The starting design is an antibody Fv, a paired heavy and light variable domain, and it has no reliably predicted position on its target, the mRNA interferase HigB from Pseudomonadota.

Target sequence: MHVITHARITEASQKWPHAQSALDGWYRIIKANDPKDFAAMKALFPAVDKVGKFYVFDIGGNKIRLIAVVMYKAKKVYIRHVLTHKEYDNENWKEG

Starting design: VH: EVQLVESGGGLVQPGGSLRLSCAASGFTLDTHNIHWVRQAPGKGLEWVAAIYAFWGLTYYADSVKGRFTISADTSKNTAYLQMNSLRAEDTAVYYCSRYDFNRDSTVWGQGTLVTVSS VL: DIQMTQSPSSLSASVGDRVTITCRASQDIDDVLAWYQQKPGKAPKLLIYSADKLQSGVPSRFSGSRSGTDFTLTISSLQPEDFATYYCQQGYQYPFTFGQGTKVEIK

Here is the predicted structure of the unmutated complex.
Amino acid sequence: MHVITHARITEASQKWPHAQSALDGWYRIIKANDPKDFAAMKALFPAVDKVGKFYVFDIGGNKIRLIAVVMYKAKKVYIRHVLTHKEYDNENWKEG
Amino acid sequence: EVQLVESGGGLVQPGGSLRLSCAASGFTLDTHNIHWVRQAPGKGLEWVAAIYAFWGLTYYADSVKGRFTISADTSKNTAYLQMNSLRAEDTAVYYCSRYDFNRDSTVWGQGTLVTVSS
Amino acid sequence: DIQMTQSPSSLSASVGDRVTITCRASQDIDDVLAWYQQKPGKAPKLLIYSADKLQSGVPSRFSGSRSGTDFTLTISSLQPEDFATYYCQQGYQYPFTFGQGTKVEIK
Repeated sequence: MHVITHARITEASQKWPHAQSALDGWYRIIKANDPKDFAAMKALFPAVDKVGKFYVFDIGGNKIRLIAVVMYKAKKVYIRHVLTHKEYDNENWKEG
Repeated sequence: EVQLVESGGGLVQPGGSLRLSCAASGFTLDTHNIHWVRQAPGKGLEWVAAIYAFWGLTYYADSVKGRFTISADTSKNTAYLQMNSLRAEDTAVYYCSRYDFNRDSTVWGQGTLVTVSS
Repeated sequence: DIQMTQSPSSLSASVGDRVTITCRASQDIDDVLAWYQQKPGKAPKLLIYSADKLQSGVPSRFSGSRSGTDFTLTISSLQPEDFATYYCQQGYQYPFTFGQGTKVEIK
């Protein structure tokens, strides 16, 4: 699938250097695969959750949450937020 | 086996330039964080610079910003530290290391000595 | 920048002693802290990563712990080969920073 955009990964990597290789790993798996639905996405990422329209990915062993909108037919993943677990638990991200 | 080998150290006068190399083997350099860390004689460790070549991300300590440039040549699996406008306080052993999110794979080279003296 | 305050700067101990070394971060760094051992003329060696995880090949007498922004390296029973300088390092954000080091000497 195509990631919109990898600039959000590089911005997160600047902010949290300890997450760089895990974000790279997430990006490589997304780029190499075309899951058709949530069940297929969960096969790739067993810890992924769906919260309304949002997909919530666990990055780096529960340190970072990557929140995206997935368009399966278009083969596109839109990164909406990259948060610490503390910021994620605050739930303010649901409003954007 | 995963290894890092530094080279390019030597004696240089203040205001001079030097380029250090960090040759990587046993892994692909561009998908890891490569760091330069230095240690002045009898002193502690000081982080200098880092590169994540896949994303083109570079970082510098304030003490070297504008004078040092970190780079990588992925075709040679080698990182570089270009050091310009050298000062006596830059005298140190320079280590390269692979820093990873999974730190059980952190690797250090053996270091290369840089001496800045008149 | 994140300051790492390491204490003590040096200590003297006998073989078999329990040794503790502390680092305090000036702000929250989660568990993104490493402990290194360095002997004269050698590169640093990783002992502990992620605050409390033992690196492969490191003896089990070494352990790490965390309480908030306070981090501790413990050597449960000091051995002759453990006389060295120890450093903590945060890897949470750039610039990465080290503690000033702790020299462990024979009493």

Every structure and binding change here comes from prediction, and none is measured. Residues are numbered sequentially along each chain, without an antibody numbering scheme. Each candidate is built on the current lead and compared with it, beginning with the starting design.

## Candidate 1: heavy 33 and 55

Problem: Are glutamine in place of heavy Asn33 (CDR-H1) and valine in place of heavy Trp55 (CDR-H2) likely to make the binder stickier? Neither original residue has a dependable contact.

Solution: No, it is likely less sticky, and the lead stays. This candidate has no settled position either, so contacts cannot explain the drop.

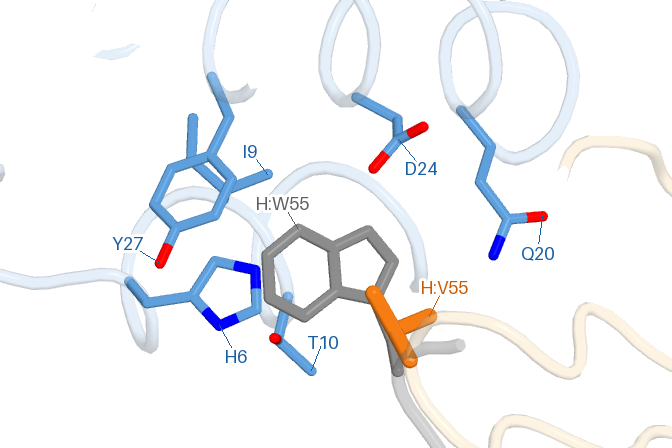
Valine in place of heavy Trp55 near target His6, Ile9, Thr10, Gln20, Asp24 and Tyr27, with the old side chain gray, the new one orange and target residues blue. Here and below, any dashes link polar atoms that lie close in one sampled model; the description keeps to bonds found in a majority of the models.

## Candidate 2: heavy 101

Problem: Suppose tryptophan goes in place of heavy Phe101 (CDR-H3), whose contacts are uncertain. What happens to binding?

Solution: Predicted binding stays about the same, and the edit is not kept. The larger ring rests against target His18, but that contact brings no clear advantage.

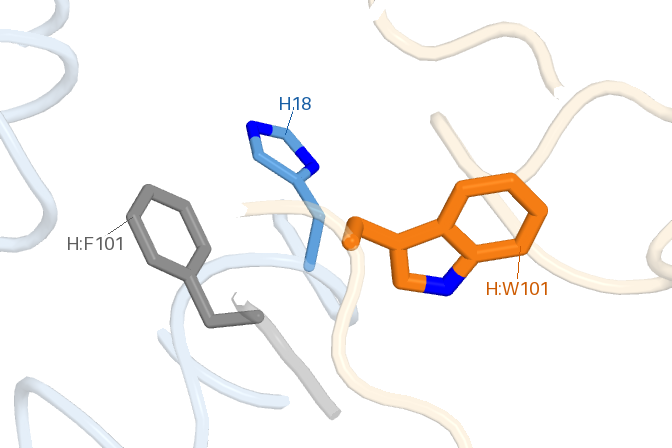
Tryptophan in place of heavy Phe101 beside target His18, with the old binder laid onto the new pose.

## Candidate 3: heavy 31 and 105

Problem: Does a candidate with serine in place of heavy Thr31 (CDR-H1) and glycine in place of heavy Ser105 (CDR-H3) at least equal the current lead? Neither old residue has a known partner.

Solution: Yes, it is predicted to surpass it and becomes the lead, now with a defined pose. Heavy Ser31 grazes target Asp24 and Arg28, while heavy Gly105 makes no consistent contact. Smaller residues may let the loops settle, though the credit cannot be divided.

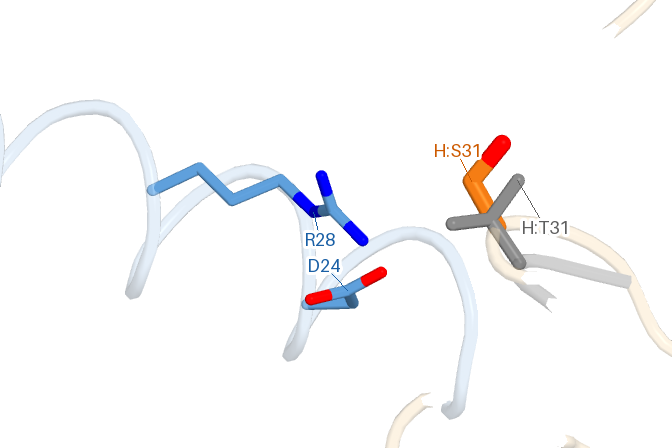
Serine in place of heavy Thr31 near target Asp24 and Arg28.

## Candidate 4: heavy 54 and light 96

Problem: Heavy Phe54 (CDR-H2) lies against target Tyr27 and Arg28, and light Phe96 (CDR-L3) against target Pro17. Are tyrosine in place of the first and tryptophan in place of the second likely to add stickiness?

Solution: No, the binder is likely far less sticky, and its pose becomes uncertain. Both edits enlarge a contacting ring, so either may crowd the interface. The lead stands.

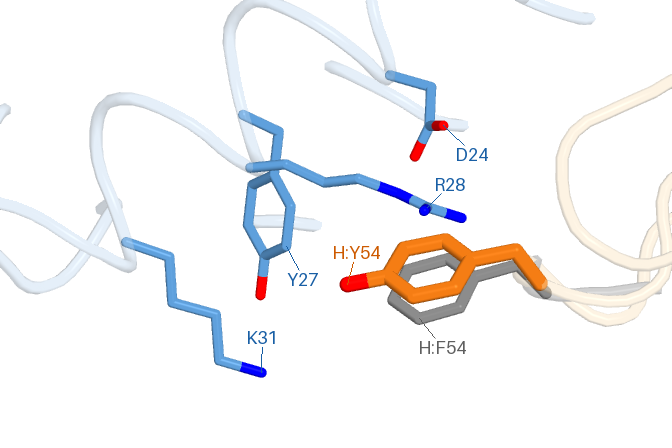
Tyrosine in place of heavy Phe54 near target Asp24, Tyr27, Arg28 and Lys31.

## Candidate 5: heavy 54 and 57

Problem: What happens to binding with proline in place of heavy Phe54, which meets target Tyr27 and Arg28, and phenylalanine in place of heavy Leu57 (CDR-H2), which meets target Gln14?

Solution: Predicted binding holds roughly level, and the lead is unchanged. The proline only brushes target Asp24 and Arg28, while the new phenylalanine covers target Thr10 and Gln14. Heavy Trp55 trades target Tyr27 for Ser13 and Gln20. The backbone of heavy Asp30 gains a hydrogen bond to target Arg28, and light Asp30 loses its salt bridge to target Lys63. Gains and losses appear to cancel.

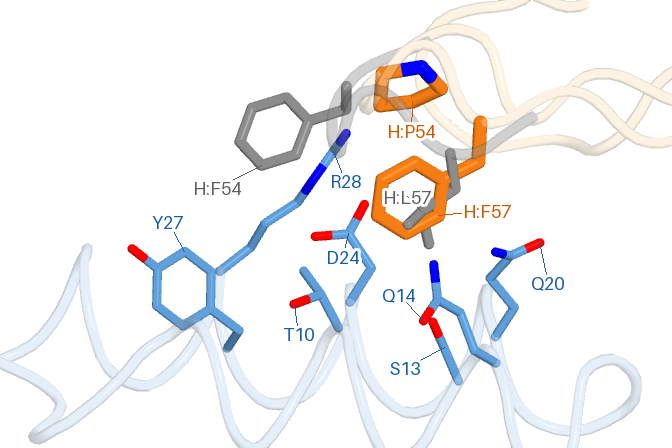
Proline in place of heavy Phe54 and phenylalanine in place of heavy Leu57 near target Thr10, Ser13, Gln14, Gln20, Asp24, Tyr27 and Arg28.

## Candidate 6: heavy 33

Problem: Heavy Asn33 makes only glancing contact with target Pro17 and Gln20. With glycine in its place, does the binder keep up with the current lead?

Solution: No, it is predicted to fall far short and is set aside. The model can no longer place it reliably. Such faint contacts hardly explain the loss, but glycine may loosen the loop or leave a gap.

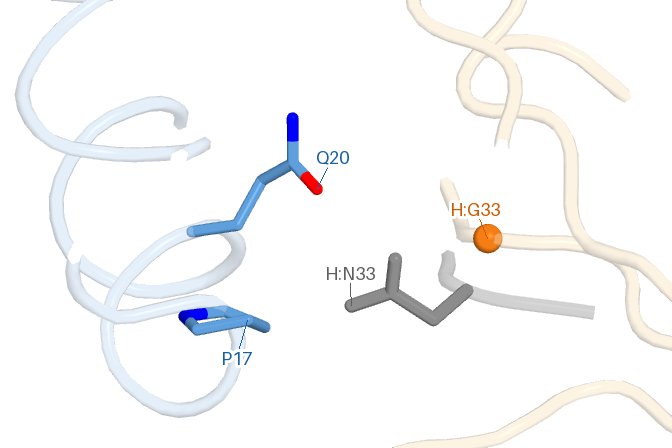
Glycine in place of heavy Asn33 near target Pro17 and Gln20.

## Candidate 7: light 91

Problem: Is isoleucine in place of light Gly91 (CDR-L3), which just reaches target His18, likely to make the binder stickier?

Solution: No, it is likely less sticky, so glycine stays. The isoleucine still only skims target His18, and heavy Phe101 gains contact with target Pro17 and His18. The contacts do not explain the decline, although a branched side chain could strain a loop shaped around glycine.

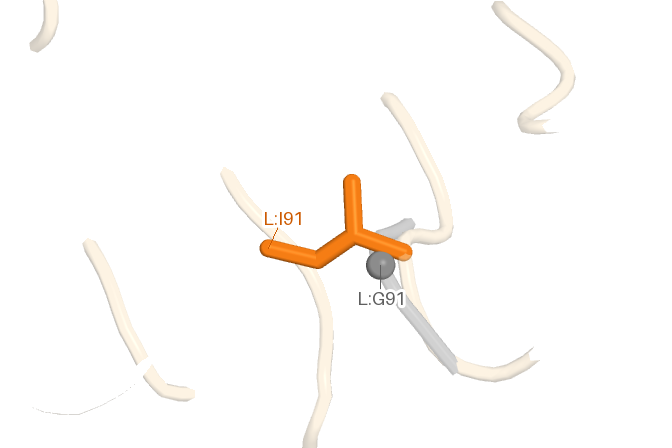
Isoleucine in place of light Gly91, with no target residue close enough to draw.

## Candidate 8: heavy 52 and light 31

Problem: Heavy Tyr52 (CDR-H2) sits against target Gln20 and Asp24 and hydrogen bonds to the latter. Light Asp31 (CDR-L1) forms a salt bridge with target Lys63. What follows from tryptophan in place of heavy Tyr52 and valine in place of light Asp31?

Solution: Predicted binding drops sharply, the pose is lost, and neither edit is kept. Tryptophan lacks tyrosine's hydroxyl and valine has no charge to pair with lysine, so either could be responsible.

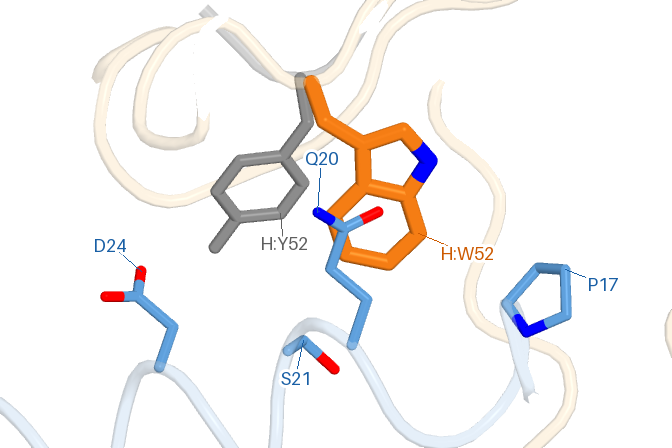
Tryptophan in place of heavy Tyr52 near target Pro17, Gln20, Ser21 and Asp24, with the candidate laid onto the earlier design's pose.

## Candidate 9: heavy 100 and light 30

Problem: Heavy Asp100 (CDR-H3) grazes target Ser21, and light Asp30 (CDR-L1) forms a salt bridge with target Lys63. With glutamine in place of heavy Asp100 and tyrosine in place of light Asp30, is the binder at least as good as the lead?

Solution: No, it is predicted to be far weaker, with no stable placement, and is dropped. Losing the charge opposite target Lys63 is a plausible cause, but this pair cannot establish it.

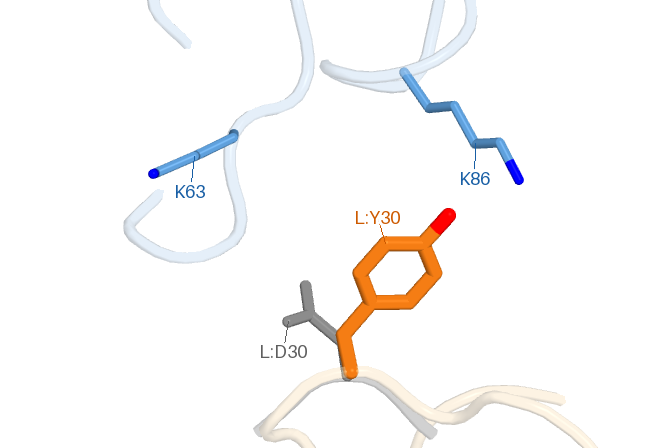
Tyrosine in place of light Asp30 near target Lys63 and Lys86.

## Candidate 10: heavy 55

Problem: Heavy Trp55 spans target His6, Ile9, Thr10, Asp24 and Tyr27, and hydrogen bonds to that aspartate. Is tyrosine in its place likely to be stickier?

Solution: No, it is likely far less sticky, and the lead stays. This one edit is enough to unsettle the pose. A single ring probably cannot cover the helical surface that tryptophan's fused rings do.

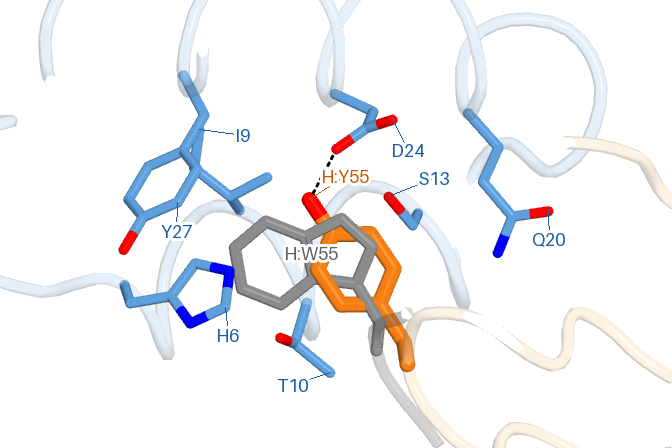
Tyrosine in place of heavy Trp55 near target His6, Ile9, Thr10, Ser13, Gln20, Asp24 and Tyr27.

## Candidate 11: heavy 30 and light 91

Problem: Heavy Asp30 (CDR-H1) lightly touches target Arg28, as light Gly91 does target His18. How does binding respond to glutamine in place of heavy Asp30 and serine in place of light Gly91?

Solution: Predicted binding decreases greatly, the placement turns unreliable, and both edits are discarded. Glutamine removes a negative charge near arginine, and serine, like isoleucine earlier, may hinder a loop that suits glycine. Their effects cannot be separated.

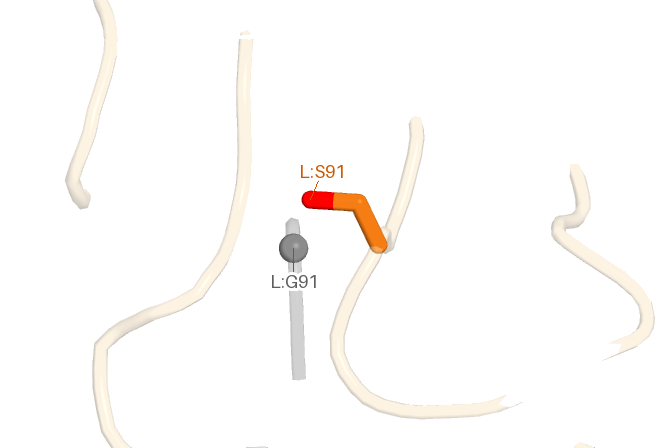
Serine in place of light Gly91, with no target residue near enough to show.

## Candidate 12: heavy 52

Problem: Heavy Tyr52 contacts target Gln20 and hydrogen bonds to target Asp24. Does lysine in its place meet the lead's standard?

Solution: No, it falls far short in the prediction and has no dependable pose, so tyrosine stays. Lysine could in principle pair with the aspartate, but a flexible chain seems a poor substitute for a rigid ring that both fills space and aims a hydroxyl.

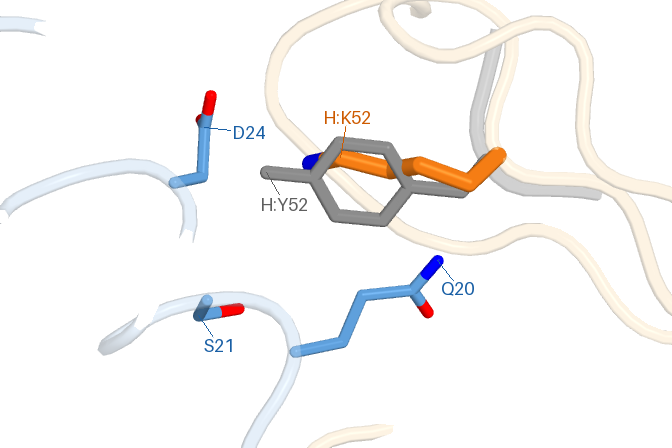
Lysine in place of heavy Tyr52 near target Gln20, Ser21 and Asp24.

## Candidate 13: heavy 102

Problem: Heavy Asn102 (CDR-H3) hydrogen bonds to the backbone of target His18. Is glycine in its place likely to increase stickiness?

Solution: No, stickiness is likely about unchanged, and the lead remains. Glycine makes no lasting contact, which suggests the bond contributes little, perhaps because water serves the same groups equally well.

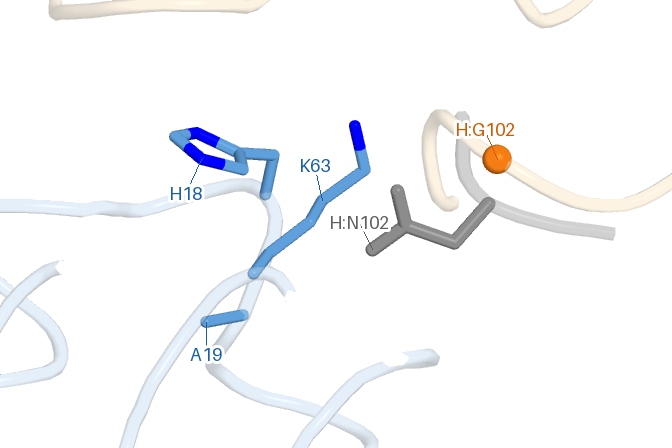
Glycine in place of heavy Asn102 near target His18, Ala19 and Lys63.

## Candidate 14: heavy 55 and light 96

Problem: Suppose isoleucine goes in place of heavy Trp55, which covers target His6, Ile9, Thr10, Asp24 and Tyr27, and proline in place of light Phe96, which meets target Pro17. What happens to binding?

Solution: Predicted binding falls steeply, no clear pose remains, and the lead is retained. Both edits remove a broad aromatic face. That fits the earlier dependence on heavy Trp55 but leaves the proline's effect unknown.

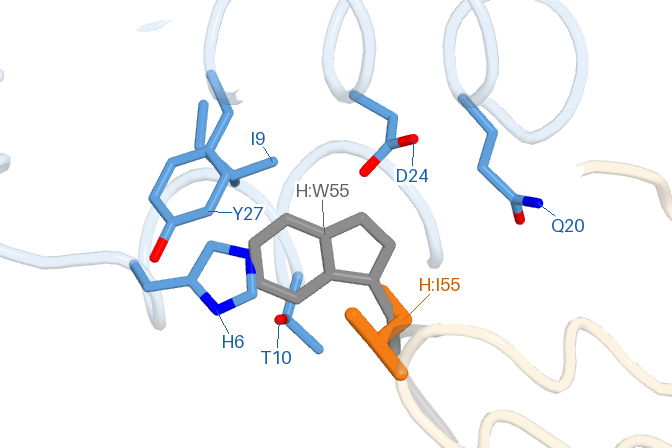
Isoleucine in place of heavy Trp55 near target His6, Ile9, Thr10, Gln20, Asp24 and Tyr27.

## Candidate 15: heavy 59

Problem: Heavy Tyr59 (CDR-H2) leans on target Gln14. Does alanine in its place clear the bar set by the current lead?

Solution: Yes, it is predicted to exceed it and becomes the lead. Alanine has no regular contact with the target, but light Tyr94 gains a hydrogen bond to target Gln20. Removing the bulky ring may let neighboring loops seat better.

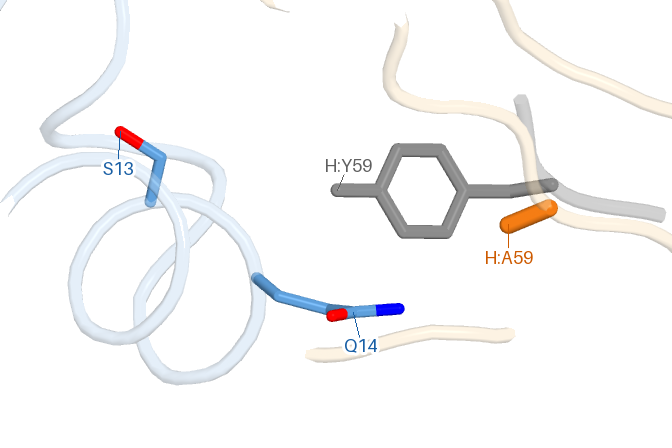
Alanine in place of heavy Tyr59 near target Ser13 and Gln14.

## Candidate 16: heavy 55 and light 94

Problem: Heavy Trp55 now rests on target Ile9, Thr10, Asp24 and Tyr27. Light Tyr94 (CDR-L3) lies against target Pro17 and hydrogen bonds to target Gln20. Are tyrosine in place of heavy Trp55 and glutamate in place of light Tyr94 likely to make a stickier binder?

Solution: No, it is likely much less sticky, its position is uncertain, and the lead stays. The same heavy edit was damaging alone and could account for this. Glutamate also seems ill suited to proline's nonpolar ring, but it is not tested separately.

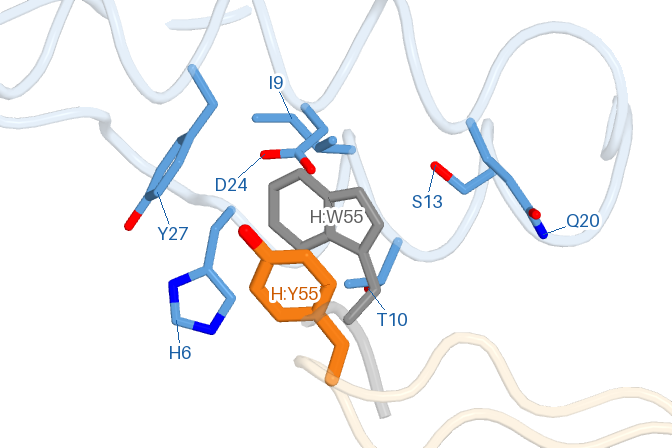
Tyrosine in place of heavy Trp55 near target His6, Ile9, Thr10, Ser13, Gln20, Asp24 and Tyr27, with the candidate laid onto the earlier design's pose.

## Candidate 17: heavy 100 and light 32

Problem: Heavy Asp100 brushes target His18 and Ser21, and light Val32 (CDR-L1) presses against target His18. What happens to binding with leucine in place of heavy Asp100 and isoleucine in place of light Val32?

Solution: Predicted binding increases, and this becomes the lead. The leucine makes no persistent contact, while the isoleucine keeps hold of target His18. The backbone of heavy Thr58 gains a hydrogen bond to target Gln14, and heavy Asn102 loses its bond to target His18. A snugger fit against the histidine or removal of a poorly paired charge could explain the gain.

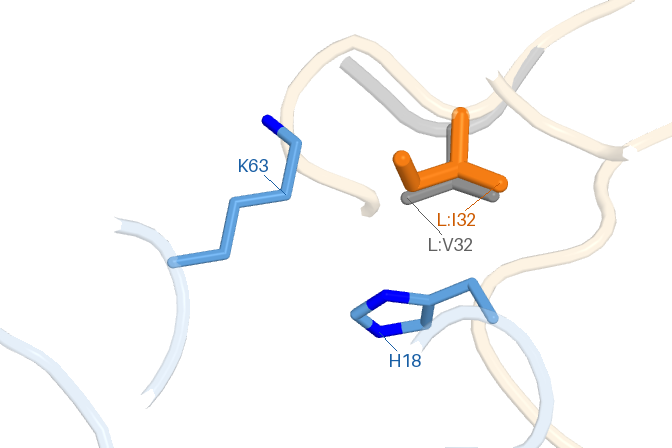
Isoleucine in place of light Val32 near target His18 and Lys63.

## The final design

Candidate 17 is the best overall, carrying heavy Ser31, Ala59, Leu100 and Gly105 and light Ile32. It is predicted to bind far better than the start, though confidence in its modelled interface is only moderate.

Final design: VH: EVQLVESGGGLVQPGGSLRLSCAASGFTLDSHNIHWVRQAPGKGLEWVAAIYAFWGLTAYADSVKGRFTISADTSKNTAYLQMNSLRAEDTAVYYCSRYLFNRDGTVWGQGTLVTVSS VL: DIQMTQSPSSLSASVGDRVTITCRASQDIDDILAWYQQKPGKAPKLLIYSADKLQSGVPSRFSGSRSGTDFTLTISSLQPEDFATYYCQQGYQYPFTFGQGTKVEIK

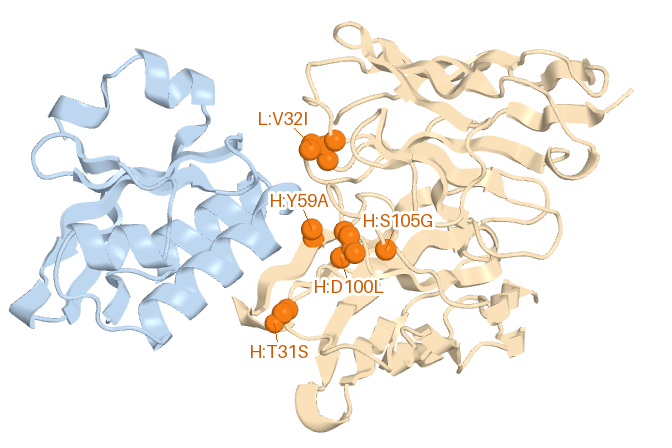
The whole final complex, with the target pale blue, the binder pale orange and the side chains that differ from the start as orange spheres.

## What this target wants

The predictions favor aromatic side chains spread over HigB's helical face. The best supported are heavy Trp55, a broad ring system against target His6, Ile9, Thr10 and Tyr27, and heavy Tyr52, whose ring meets target Gln20 and whose hydroxyl bonds to target Asp24. Heavy Phe54 and Leu57 extend this patch but appear more adaptable.

Target Pro17 and His18 take a second aromatic and nonpolar cluster. Heavy Phe101 meets both, light Tyr94 and Phe96 meet the proline, and light Ile32 and Tyr92 meet the histidine.

Polar partners complete the modelled interface. Heavy Asn33 and light Tyr94 hydrogen bond to target Gln20, heavy Ser31 to target Arg28, and the heavy Thr58 backbone to target Gln14. Light Asp30 and Asp31 offer negative charges to target Lys63, although neither is tested alone.

The predictions argue against replacing heavy Trp55 or Tyr52, stripping heavy Asn33 to glycine, or adding bulk at light Gly91. They also show that a contact need not be an asset: the hydrogen bond from heavy Asn102 appears dispensable, and at heavy position 59 they favor a small alanine over a tyrosine that touches the target.